Interviewer: What chemical problem does this site on the bacterial ribosomal silencing factor RsfS pose?

Designer: It mixes greasy and charged surfaces. Aromatic and aliphatic side chains from strands, helices and a loop lie beside acidic ones, so a binder must cover hydrophobic patches without stranding polar groups. All structures and binding effects here are predictions, not measurements.

Interviewer: The target sequence is: MRRPSSLQADAQSLPRRNPAHPVSPQVVVDAIVHLLDARKAADIVTIPLAGKSALADFMVIASGSSHRQVTALAELTLKELSGLGIRRVSVEGLPQADWVLIDAGDVIVHIFRPEVRAFYNLEKLWMAPTLPENAPTAH

The starting design, a 64-residue minibinder, is: SKEEFRRRAKEAIELAKEFGEEEILERLEEILEEFERTGEITPPGKDFVRMALYYVKKLLRLRQ

Backbone model:
Amino acid sequence: MRRPSSLQADAQSLPRRNPAHPVSPQVVVDAIVHLLDARKAADIVTIPLAGKSALADFMVIASGSSHRQVTALAELTLKELSGLGIRRVSVEGLPQADWVLIDAGDVIVHIFRPEVRAFYNLEKLWMAPTLPENAPTAH
Amino acid sequence: SKEEFRRRAKEAIELAKEFGEEEILERLEEILEEFERTGEITPPGKDFVRMALYYVKKLLRLRQ
Repeated sequence: MRRPSSLQADAQSLPRRNPAHPVSPQVVVDAIVHLLDARKAADIVTIPLAGKSALADFMVIASGSSHRQVTALAELTLKELSGLGIRRVSVEGLPQADWVLIDAGDVIVHIFRPEVRAFYNLEKLWMAPTLPENAPTAH
Repeated sequence: SKEEFRRRAKEAIELAKEFGEEEILERLEEILEEFERTGEITPPGKDFVRMALYYVKKLLRLRQ
């Protein structure tokens, strides 16, 4: 169940799915992207999900060159989330680390081996157009 | 196991239909069809099924 702001400033009163943490989704994204970049993750992409999916506010996708690097990136991401005070985090794909999903509520992080990422092209699924053909700005 | 893979794929397909997740559904059906034809679980197929099942179950939780 979601209720956008009605009369207040547009972005300041965004409804929370779980009122679990005070950190904004953008701060979380910025911290994760910075960490992944600093640790040499490849092809880091951030996808805003507003108007596209109820799953989260943002999705971050990155690649690690090996199972070991995927695991290390995932562990570092979990440490970063903990340091930001985010406590309800779900993880899928460990210890195999062909693909790891980290769900921090408002932000979902995917870390892939490149062949898994390329084969299924997840960016296409979540970058699918919202109805942009309408003359007005639909969204 | 192959039995668990099939079970998870079918569950994800059912939920993807319920939520109208057309692109996820199409890919799940392709993966399950390939598995039924070859008897093989590919690593990308396994991961996609796990991811899709996670997502549709999250959508189910959020719908309440």

What happens with E23L+R50F in the binder?

Designer: The modelled interface deteriorates sharply. L23 still touches target L125, but F50 lies against acidic target E92, whereas R50 met target W99. Binder D47 also loses target W99, and binder Y54 loses target S90, so the disturbance seems to spread along the helix.

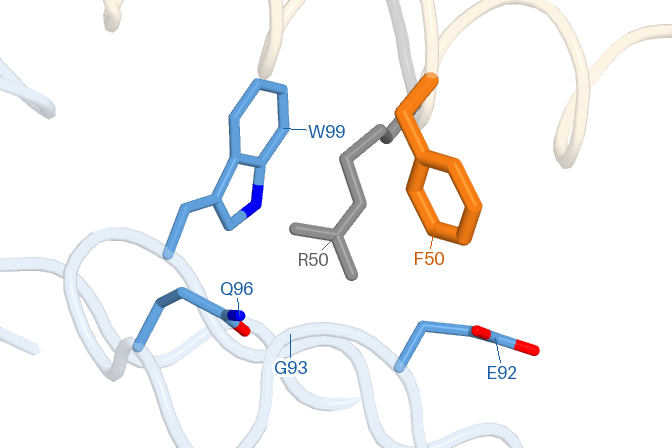
R50F near target E92 and W99, with the old side chain gray, the new one orange and target residues blue. These views use one predicted model apiece and draw its polar contacts as dashes; the text counts only contacts that most of the models share.

Interviewer: And D47K+K58N+L62F?

Designer: This variant is far less likely to bind, by the model, and has no reliable placement. K47 might have eased the repulsion between D47 and target D98. But asparagine cannot replace K58's salt bridge to target D103, a possible cause.

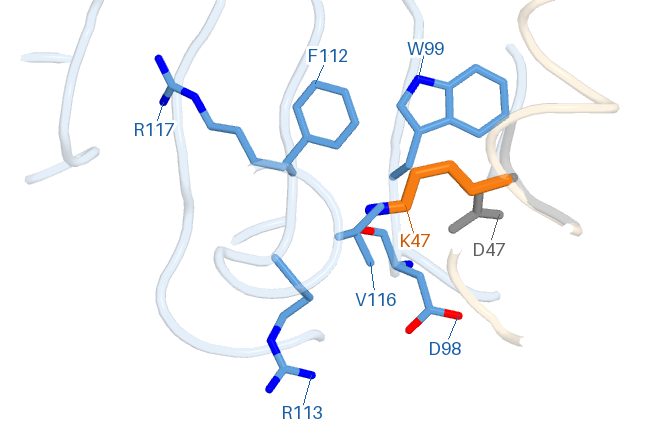
D47K near target D98 and W99, with the variant laid onto the earlier pose.

Interviewer: What about R27M+R50V+Y54F?

Designer: It is expected to hurt. V50 keeps contact with target W99, while M27 loses arginine's faint touch on target F119 and Y120. F54 lacks the hydroxyl that bonded to target D103 and loses target S90, which may explain part of the decline.

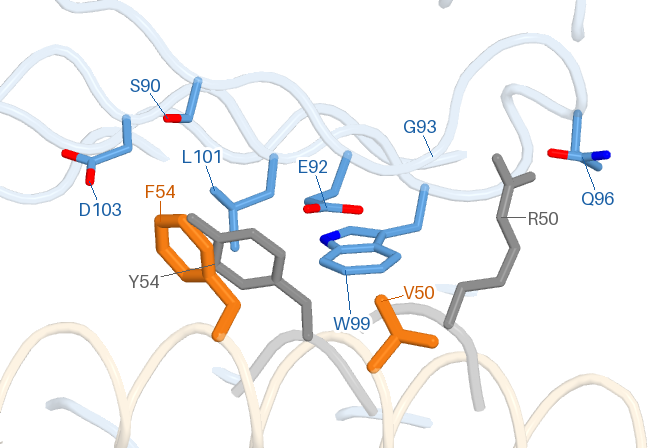
Y54F and R50V near target S90, E92, W99 and D103.

Interviewer: How does P44L+R50N+Y55L fare?

Designer: The modelled interface improves, and this becomes the working design. In the binder's third helix, L44 adds target V116 to proline's F119 contact and makes a backbone hydrogen bond to target Y120. N50 lets go of target W99. Binder L55 gives up tyrosine's bond to target H110 but stays against target L55, L101 and W126. The gains at 44 may outweigh those losses, though no substitution is isolated.

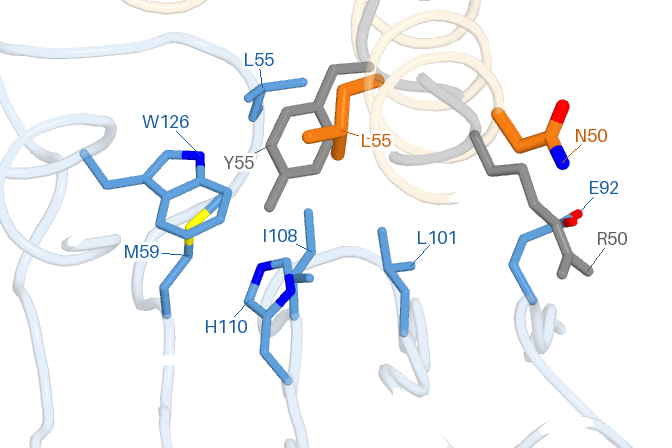
Y55L and R50N near target L55, E92, L101, H110 and W126.

Interviewer: From there, L44M+K58I?

Designer: That is expected to hurt badly. M44 keeps the backbone bond but loses target V116. I58 retains only a hydrophobic contact with target L55, giving up the D103 salt bridge and the bonds to the target backbone at L55 and G105. Those need a donor, which isoleucine's side chain lacks.

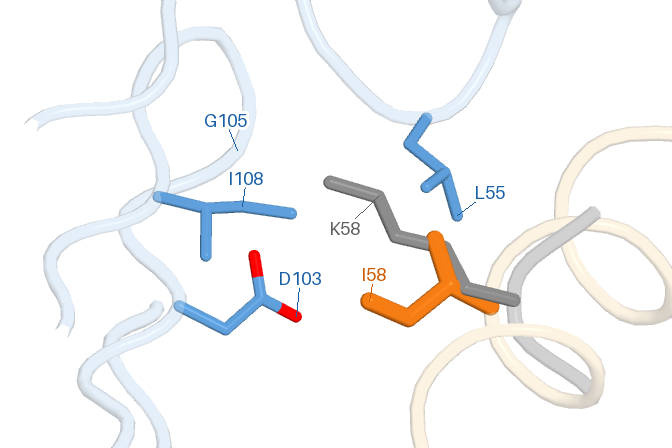
K58I near target L55, D103 and G105.

Interviewer: What does L28A+L44D+K58E do?

Designer: Binding becomes much less likely, by the model, and the binder sits differently. Position 28 has no consistent target contact either way. D44 leaves the hydrophobic patch, and E58 lands near target E92, where like charges probably repel.

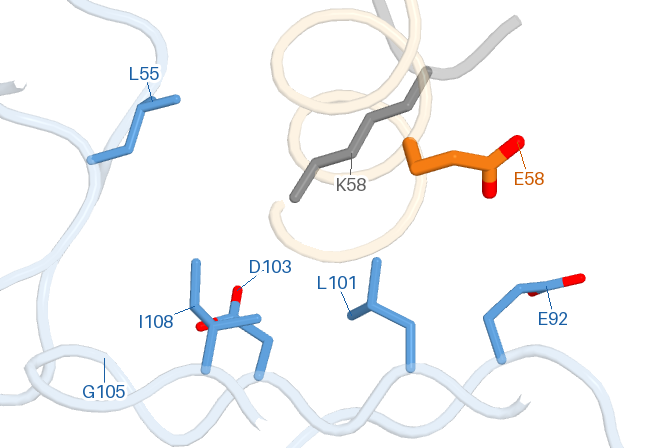
K58E near target E92 and D103.

Interviewer: And K58T+L62A?

Designer: The modelled interface deteriorates severely, with no dependable pose. L62 only grazed target A54 and L55, so the likelier cause is short, neutral threonine failing to supply lysine's reach and charge.

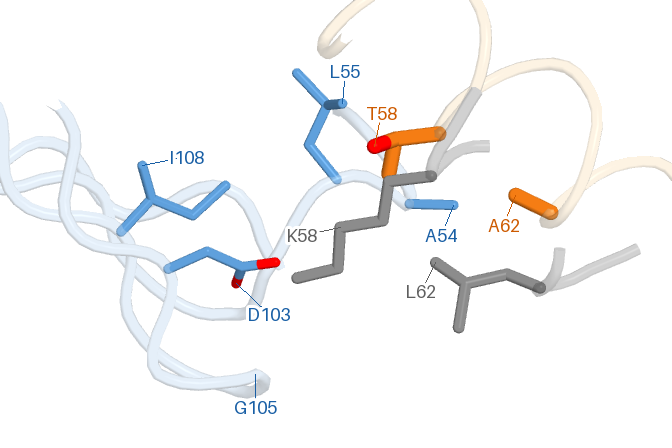
K58T and L62A near target A54, L55, D103 and G105.

Interviewer: How about E23I+L55Q+L59M?

Designer: It is expected to hurt greatly. I23 stays against target L125, but Q55 loses target L101 and W126, and M59 loses target A54. A polar amide probably suits this greasy patch poorly.

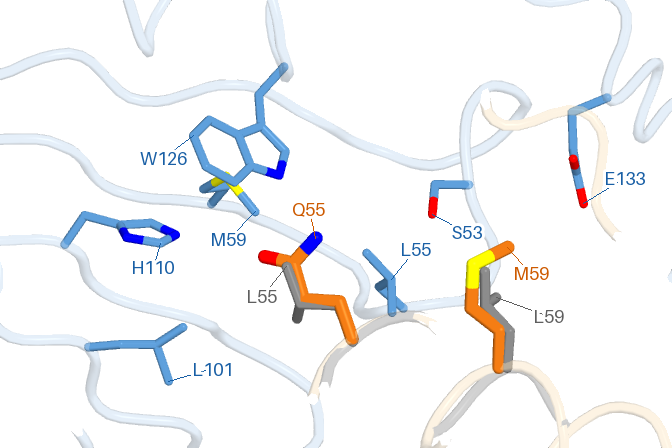
L55Q and L59M near target L55, L101 and W126, with the old binder laid onto the new pose.

Interviewer: What comes of L44Q+L55F?

Designer: The model makes this variant much less likely to bind. F55 keeps leucine's partners and adds target I108, but Q44 loses target V116 and the bond to target Y120. Either that loss or the ring's bulk could be responsible.

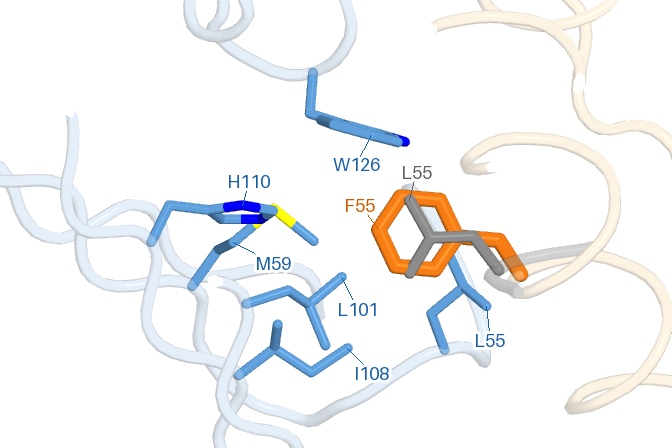
L55F near target L55, L101, I108 and W126.

Interviewer: And L44V+Y54L+L62F?

Designer: The modelled interface deteriorates steeply. V44 trades target V116 for Y120, and F62 remains peripheral. L54 keeps only target E92, losing S90, L101 and the D103 hydrogen bond. Leucine apparently cannot span these strands as tyrosine does.

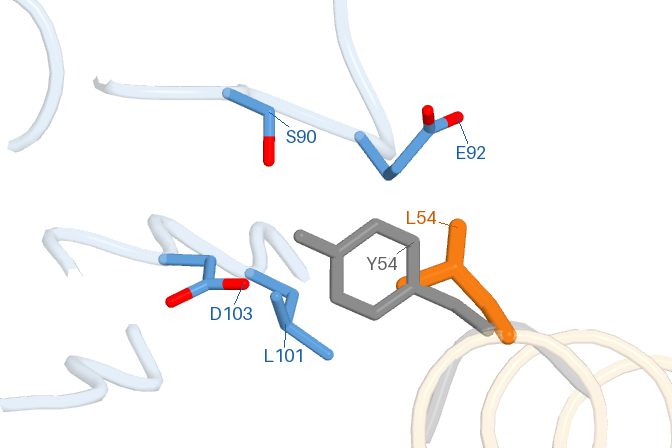
Y54L near target S90, E92, L101 and D103.

Interviewer: What about R27Q+K58R+L59V?

Designer: It is expected to hurt a great deal, although R58 preserves the salt bridge and backbone bonds. Q27 loses a bond to the backbone of target Y120, V59 loses target A54, and binder L55 loses target W126. Keeping the charge at 58 is not enough here.

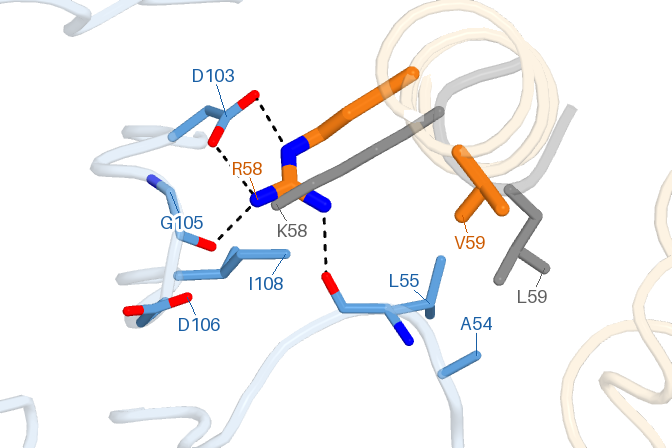
K58R and L59V near target A54, L55, D103 and G105.

Interviewer: How does F5Y+L55Y compare?

Designer: It is far less likely to bind, by the model. Position 5, in the first helix, makes no lasting target contact. Y55 regains target M59 and the H110 bond but loses L101. The ring may fit less well than leucine, though an effect of F5Y on the binder's fold remains possible.

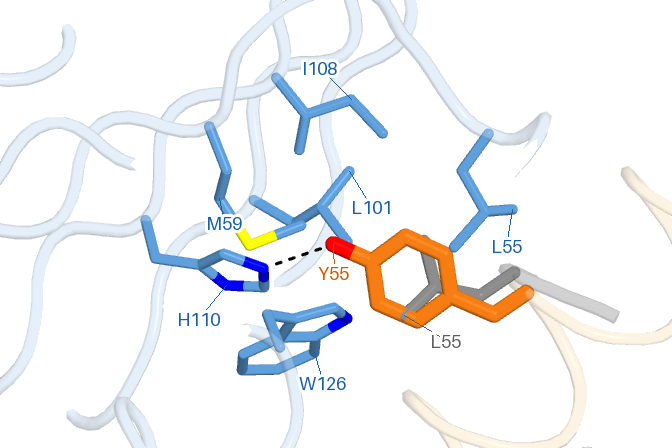
L55Y near target M59, L101, H110 and W126.

Interviewer: And E23G+F48W+K57R?

Designer: This is expected to help, and it becomes the working design. W48 keeps phenylalanine's partners, target Y120 and L125, and adds W99 and L122, suggesting that the larger ring fills this hydrophobic area better. G23 only brushes target L125, and R57 stays off the interface. Binder E21 gains a bond to target W126 as binder L55 loses that contact.

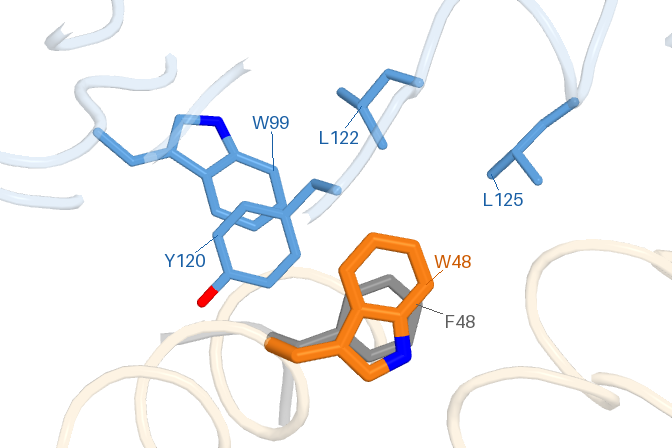
F48W near target W99, Y120, L122 and L125.

Interviewer: What does L44I+D47Y+L62I do?

Designer: The modelled interface is about as good as before, so the working design stays. Y47 removes the repulsion with target D98 and bonds to the target backbone at G93, D98 and W99. I44 loses target V116, and I62 remains marginal. The contacts don't clearly explain why those gains bring no advantage.

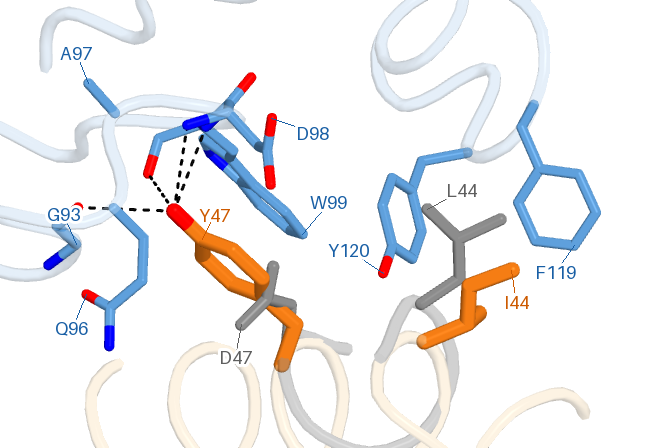
D47Y and L44I near target G93, D98, W99, F119 and Y120.

Interviewer: How about R27Y+K46A?

Designer: Binding is more likely, by the model, and both substitutions carry forward. From the second helix, Y27 rests against target F119 and Y120, which arginine only skimmed. An aromatic ring plausibly suits those neighbors. Position 46 has no stable target contact either way, while binder N50 gains a bond to target E92.

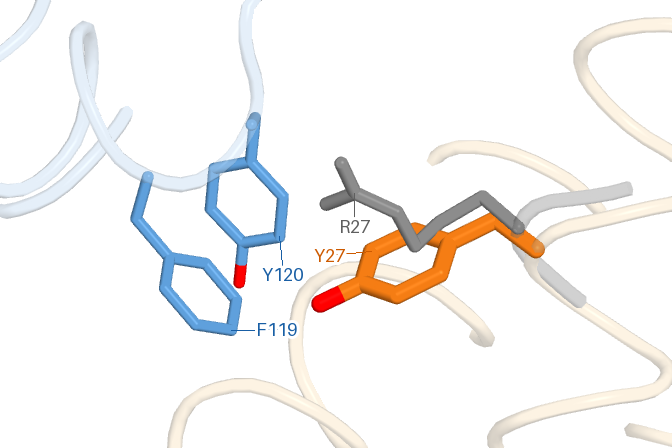
R27Y near target F119 and Y120.

Interviewer: And D47Q+L55M?

Designer: The modelled interface improves, giving a new working design. Neutral Q47 removes the like charge beside target D98, lies against target W99 and Y120, and hydrogen-bonds to the latter. M55 touches target L55 and L101 just as leucine did, so the contacts point toward position 47 without proving it.

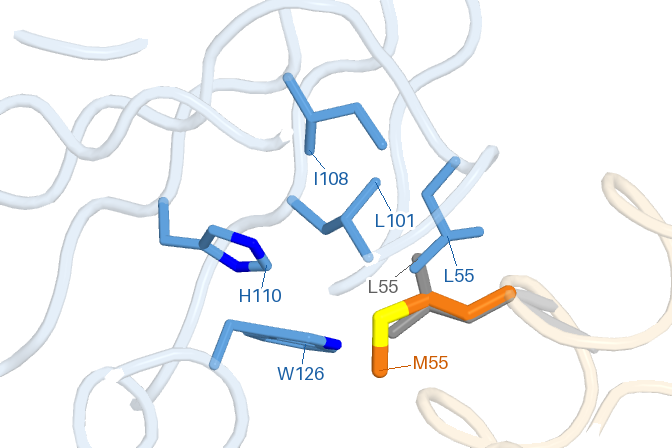
L55M near target L55 and L101.

Interviewer: What happens with Y54S+M55I?

Designer: It is expected to hurt heavily. I55 adds target W126, but little S54 only bonds to target E92, abandoning S90, L101 and D103. Binder E21 and Q47 also lose their hydrogen bonds. A hydroxyl without the ring seems insufficient.

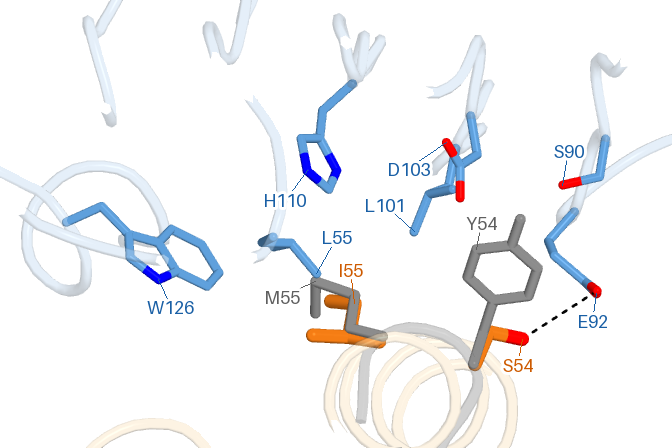
M55I and Y54S near target E92, L101, D103 and W126.

Interviewer: Which design is best overall?

Designer: The working design that gained D47Q+L55M. It is far more likely to bind than the start, by the model, and its interface is predicted with confidence.

Its sequence is: SKEEFRRRAKEAIELAKEFGEEGILEYLEEILEEFERTGEITPLGAQWVNMALYMVRKLLRLRQ

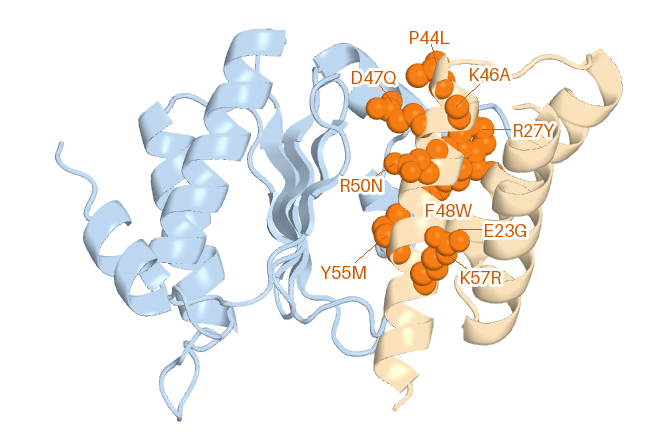
The final complex, with the target pale blue, the binder pale orange and side chains that differ from the start as orange spheres.

Interviewer: So what does this target want from a binder?

Designer: The predictions favor a helix that combines hydrophobic coverage with well-placed polar groups. Binder K58 supplies a long, positive side chain for target D103 and the nearby backbone, and binder Y54 lays a ring across the strands while bonding to the same aspartate. Every variant replacing either does worse, though always alongside other substitutions.

Around target W99, F119 and Y120, they favor leucine at binder position 44, large aromatics at 27 and 48, and neutral glutamine at 47. Binder M51, methionine or leucine at 55, and L59 cover the stretch from target W99 and L101 to A54 and L55. Binder I24 meets target W126, and binder E21 bonds to target S53 and W126.

They argue against acids facing the target's acidic residues, polar side chains at 44 or 55, shortening 54 or 58, and, more tentatively, rings at 55. Extra contacts alone do not guarantee better predicted binding.